# Editing an antibody against a Leeuwenhoekiella DUF1801 protein

The target is a DUF1801 domain-containing protein from Leeuwenhoekiella, possibly just one domain of it. Its site combines strands with an N-terminal stretch and a loop presenting tyrosine and histidine.

Target: MNTTEATNVSEYIAEFPEEVQEKMKLIRSLIKKAAPEATEGISYHMPAYKLNKKPLVYFGGFVNHIGFMPLR

Starting antibody Fv: VH: EVQLVESGGGLVQPGGSLRLSCAASGFDIDDGAMHWVRQAPGKGLEWVASILPLIGKISYADSVKGRFTISADTSKNTAYLQMNSLRAEDTAVYYCARDERHQENDNSDLEYFVYWGQGTLVTVSS VL: DIQMTQSPSSLSASVGDRVTITCRASQSIGNYLAWYQQKPGKAPKLLIYSASSLQSGVPSRFSGSRSGTDFTLTISSLQPEDFATYYCQQSYSSGLRLTFGQGTKVEIK

Predicted structure:
């Protein structure tokens, strides 16, 4: 499993075991639902979501280590 | 525009403690990672610690792990480095550093340090 | 951690010389490499990011290239203001971990 080479979230998720992929796909889906206008990409070697050029949330690894920052 | 200003350096005895501050202006520290990099007199650059304040992700160099703590206070737009159990080899100028935010369609949020403070000197000596 | 080995540790050169500095990674790091210039008493200055991309405001005489795990910083015609110490740095490691090379000092011959 080598996530460092991933250039998009699909590639990132694909590097994990299937049960982890299912959790990550759920997290990805929930973020897209909550913030449909956020752009998806990779920052600091992690899935990242930005709204108006400001980071909204990152996710990665096996941990539920997701920061969420409301728009203001 | 963008400024990083370190403070808190000084002379301390081995085993002592110091807290360094990096006051940021011109950007929100929540928008990316903050880093500490040190340079011993006459020596090269050594990465020390990083924090991504938005999610609380932290990393330390092995040489300081367990002794140093990086933190951020987003209400003061300031990062900190708490240094405990100081040793002679911790003597260095300590810089804080920051990458530049790029367009969201760009994978440019990486540790390429565009902004650096002026540095603050820590001397650990008997 | 990923080790970054610079060579040479120092060199002497004259104004107008072509200068080449090499940085070797202990493993494949793709193009996740930066070059910095540092003058005495000053903070480092970013020159090159992503192995070969020139940072804004940096003169075009500076260039970077990659061959496998070997990275090269080239100064095509050395100027008086280029006498400094140069560092490479990898940003390949996940988890916000970084490594600098040990530095290359460029001195007046």

All structures and binding outcomes here are predicted, and none are measured. Numbering is sequential along each chain. Each step is compared with the working design, the best so far.

## Step 1: heavy 110, light 91

Changing heavy Leu110 to Trp and light Ser91 to Thr lowers predicted affinity. Leu110 rests against target His45, a contact the bulkier Trp loses. Thr91 keeps the backbone hydrogen bond to His45, while heavy Asn107 loses its bond to target Ile42.

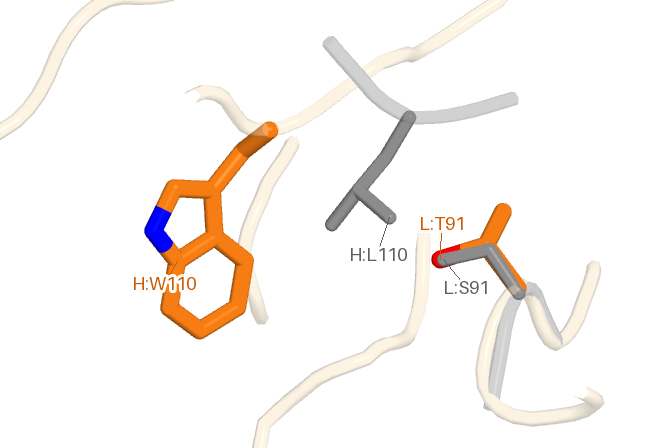
Heavy Leu110 to Trp and light Ser91 to Thr, with old side chains gray and new ones orange; target residues, blue elsewhere, are too distant to appear. Each close-up shows one of several predicted models, with close polar atoms joined by dashes; a bond that most other predictions lack is treated as absent in the text.

## Step 2: heavy 30 and 33

Heavy Asp30 to Tyr with Ala33 to Leu is predicted to be strongly deleterious. Asp30 only grazes target Pro55, but Ala33 sits against target Tyr44 and hydrogen-bonds to it through the backbone. Leucine may crowd that spot, though the variant has no reliable pose.

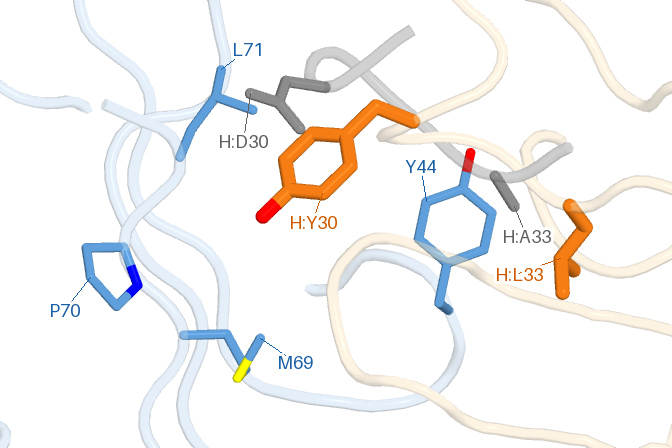
Heavy Asp30 to Tyr and Ala33 to Leu near target Tyr44, Met69 and Pro70.

## Step 3: heavy 33, light 32

With heavy Ala33 to Thr and light Tyr32 to Leu, predicted affinity falls sharply. The edits add branching beside target Tyr44 and remove a ring from target His45. Either could matter, and the new placement is uncertain.

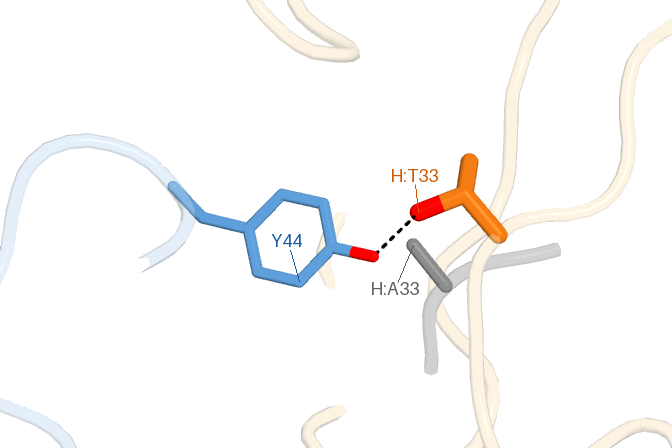
Heavy Ala33 to Thr beside target Tyr44.

## Step 4: light 92 and 93

Light Tyr92 to Leu plus Ser93 to Ile gives much lower predicted affinity. Tyr92 lies against target Thr4 and Glu5 and hydrogen-bonds to Asn2 and Glu5, whereas Ser93 merely brushes His45. Leucine lacks both ring and hydroxyl, a plausible cause, although no dependable pose emerges.

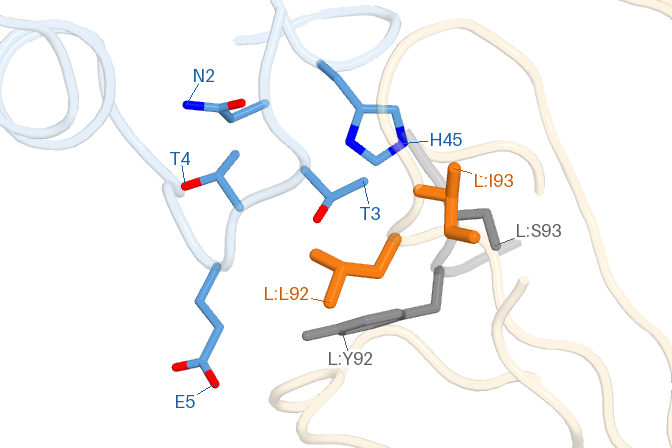
Light Tyr92 to Leu and Ser93 to Ile near target Asn2, Glu5 and His45.

## Step 5: heavy 28 and 99

For heavy Asp28 to Arg and Asp99 to Gln, the predicted effect is strongly negative. Asp28 forms a salt bridge with target Lys54, which arginine would repel, and Asp99 hydrogen-bonds to target Tyr44. The replacements' contacts are unresolved.

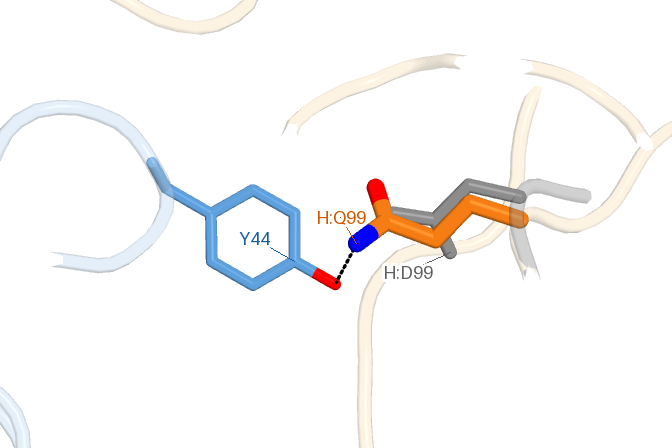
Heavy Asp99 to Gln beside target Tyr44.

## Step 6: heavy 31 and 107

A variant with heavy Asp31 to Tyr and Asn107 to Trp is predicted to bind more weakly. It gives up the charge pairing with target Lys54 and the amide that bonds to the target backbone at Thr7 and Ile42. Where the rings settle is unclear.

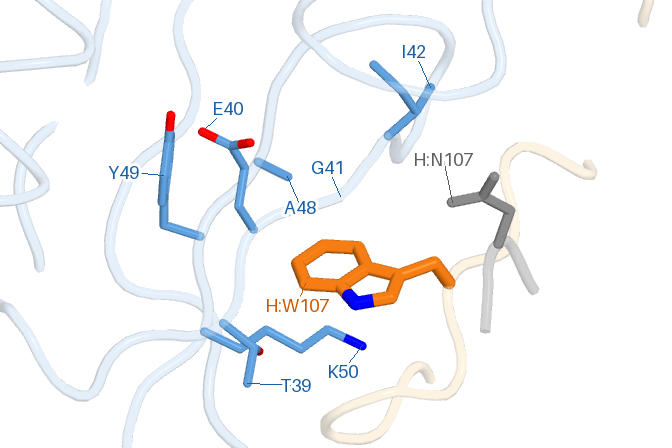
Heavy Asn107 to Trp near target Glu40, Gly41 and Ile42.

## Step 7: heavy 31, 104, 107 and 109

Heavy Asp31 to Val, Glu104 to Ala, Asn107 to Leu and Asp109 to Glu together cut predicted affinity steeply. Positions 31 and 107 again lose their polar groups. Asp109 engages target Ser43, Tyr44 and Lys50, while Glu104 has no stable partner. With the pose uncertain, no single edit can be blamed.

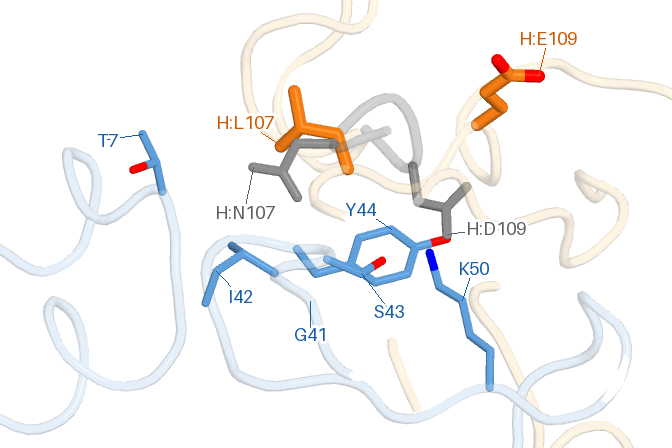
Heavy Asn107 to Leu and Asp109 to Glu near target Ile42, Ser43 and Lys50.

## Step 8: heavy 99 and 110, light 92 and 93

Combining heavy Asp99 to Trp and Leu110 to Pro with light Tyr92 to Leu and Ser93 to Gly is predicted to be very deleterious. Partners of target Tyr44, His45 and the N-terminus change at once, and proline and glycine may reshape the loops. No trustworthy pose results.

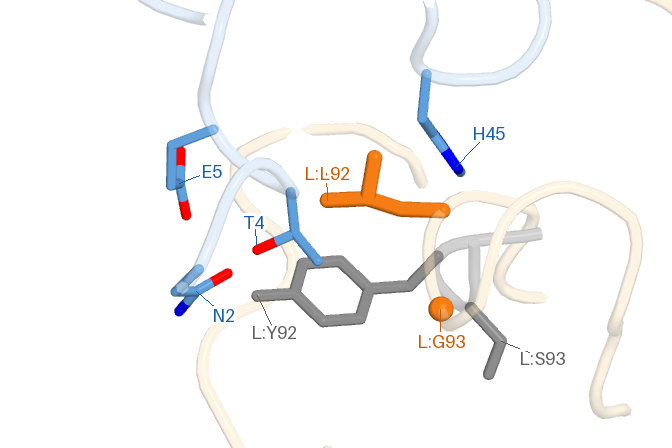
Light Tyr92 to Leu and Ser93 to Gly near target Thr4, Glu5 and His45.

## Step 9: heavy 54, 101, 105 and 109

With heavy Leu54 to Phe, Arg101 to Glu, Asn105 to Gln and Asp109 to Glu, predicted affinity rises. Phe54 extends leucine's packing on target Pro55 and Tyr58 to Leu56 and Met69. Glu101 replaces a like-charge encounter with target Lys50 with a salt bridge. These gains plausibly outweigh Glu109 losing the aspartate's contacts; position 105 makes no lasting contact either way. This becomes the working design.

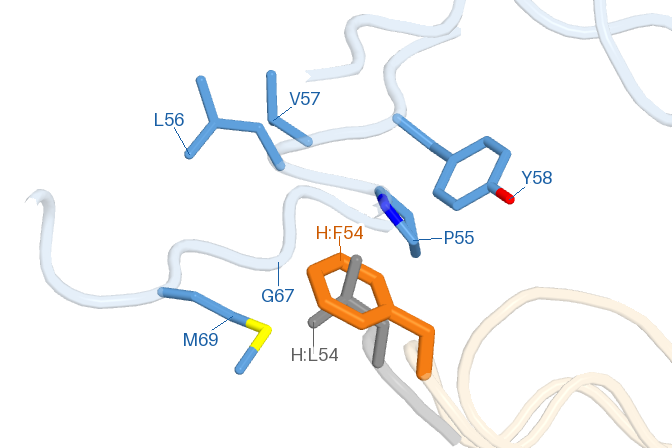
Heavy Leu54 to Phe among target Pro55, Leu56, Tyr58 and Met69.

## Step 10: heavy 54 and 99

Heavy Phe54 to Tyr with Asp99 to Ile leaves predicted affinity far lower. The pose shifts, and Tyr54 gains hydrogen bonds to target Leu56 and Arg72 but leaves Met69. Ile99 cannot hydrogen-bond to target Tyr44 and scarcely reaches it, which may be the larger cost.

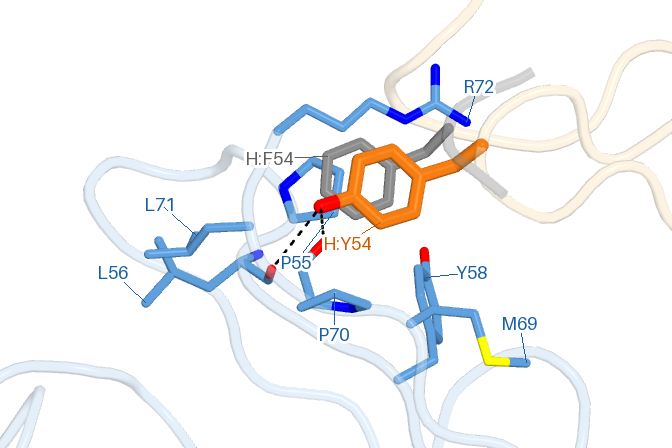
Heavy Phe54 to Tyr near target Leu56, Tyr58 and Arg72.

## Step 11: heavy 104 and 113

Heavy Glu104 to Val plus Phe113 to Leu is predicted to be beneficial. Neither position holds the target before or after, and hydrogen bonds to target Ile42 and Thr4 disappear elsewhere, so contacts do not explain the gain. Both edits join the working design.

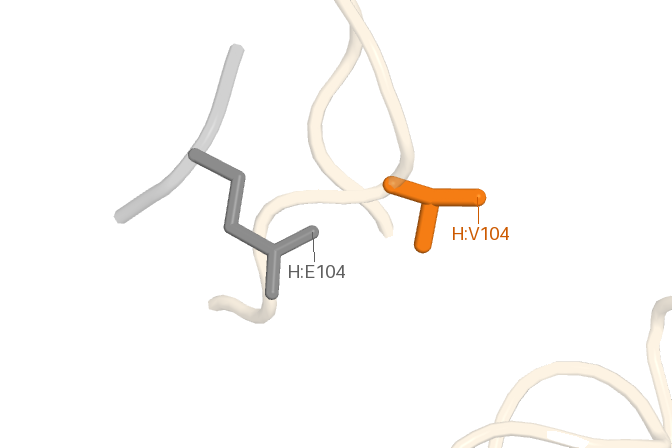
Heavy Glu104 to Val, with no target residue close enough to draw.

## Step 12: heavy 31 and 101

After heavy Asp31 to Glu and Glu101 to Asp, predicted affinity falls a long way. The salt bridges to target Lys54 and Lys50 survive, although light Tyr92 loses its hydrogen bond to target Glu5. Side-chain length may matter, but the contacts hardly account for so large a drop.

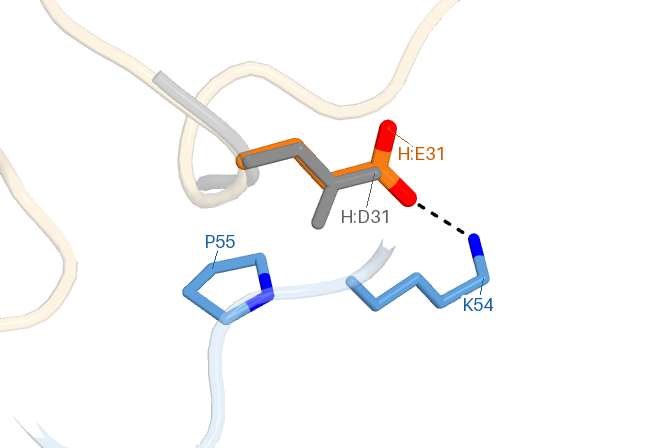
Heavy Asp31 to Glu beside target Lys54 and Pro55.

## Step 13: heavy 58 and 108

Heavy Ile58 to Thr and Ser108 to Lys yield higher predicted affinity. Ser108 only skims target Ile42. The longer lysine lies along target Thr7 and Ile42 and hydrogen-bonds to the backbone of Thr4 and Ala6. That reach probably explains the gain, since position 58 stays out of steady contact. The working design keeps both.

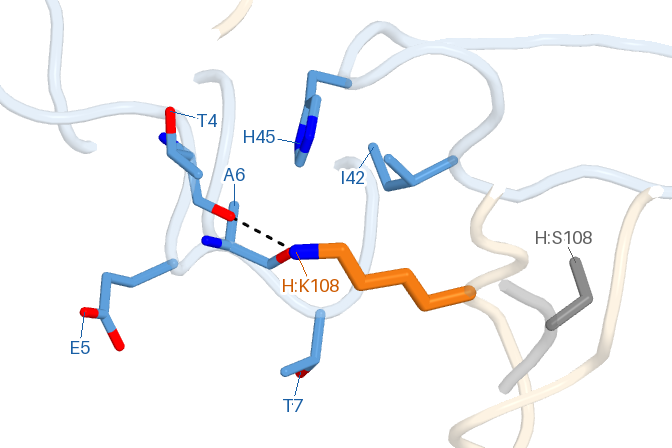
Heavy Ser108 to Lys near target Thr4, Ala6, Thr7 and Ile42.

## Step 14: heavy 33, light 92

The pair heavy Ala33 to Gln and light Tyr92 to Glu is predicted to bind much more weakly. Gln33 preserves the contacts with target Tyr44, so size there is not clearly the problem. Glu92 loses tyrosine's hold on target Asn2, Thr4 and Glu5, the likelier cause, despite a new salt bridge between light Arg66 and Glu5.

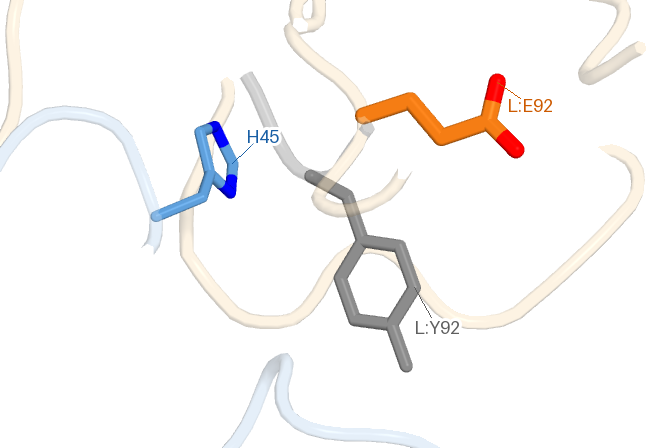
Light Tyr92 to Glu near target His45.

## Step 15: heavy 107 and 110, light 92 and 93

Heavy Asn107 to Gln and Leu110 to Ile, with light Tyr92 to Trp and Ser93 to Arg, are predicted to be neutral overall. Trp92 still covers target Thr4 and Glu5 but loses the hydrogen bonds. New contacts from Gln107 and heavy Asp106 to target Thr7 and Asn8 may compensate. Positions 110 and 93 remain at the fringe of target His45. The working design stands.

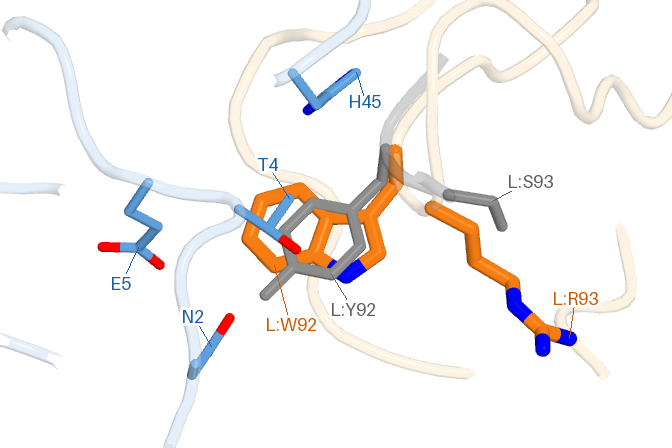
Light Tyr92 to Trp and Ser93 to Arg near target Thr4, Glu5 and His45.

## The resulting design

The best design comes from step 13, with much higher predicted affinity than the start and a confidently modelled interface. It carries heavy Phe54, Thr58, Glu101, Val104, Gln105, Lys108, Glu109 and Leu113, and an unchanged light chain.

Final sequence: VH: EVQLVESGGGLVQPGGSLRLSCAASGFDIDDGAMHWVRQAPGKGLEWVASILPFIGKTSYADSVKGRFTISADTSKNTAYLQMNSLRAEDTAVYYCARDEEHQVQDNKELEYLVYWGQGTLVTVSS VL: DIQMTQSPSSLSASVGDRVTITCRASQSIGNYLAWYQQKPGKAPKLLIYSASSLQSGVPSRFSGSRSGTDFTLTISSLQPEDFATYYCQQSYSSGLRLTFGQGTKVEIK

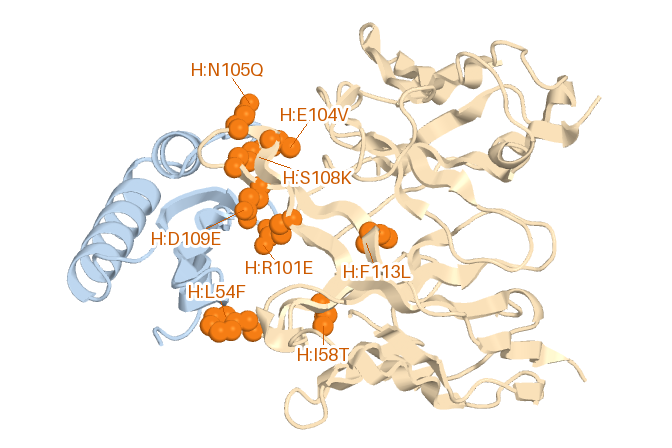
The final complex, with the target pale blue, the binder pale orange and changed side chains as orange spheres.

## What this target wants

Because edits came in groups, individual preferences are inferences. The predictions favor enclosing target Tyr44 with heavy Ala33, Leu52 and a hydrogen-bonding Asp99, plus light Leu96, while light Tyr32 and Ser91 hold target His45.

Target lysines suit acids: heavy Asp31 for Lys54, and heavy Glu101 for Lys50, joined in the final model by Glu109. The patch around target Pro55 and Tyr58 suits hydrophobic heavy Phe54 and Ile55. The target's N-terminal stretch favors an aromatic at light 92 and a long hydrogen-bond donor at heavy 108.

The predictions argue against positive charge facing those lysines, replacing heavy Asp99, removing the ring at light 92, or assuming that Asp and Glu are interchangeable.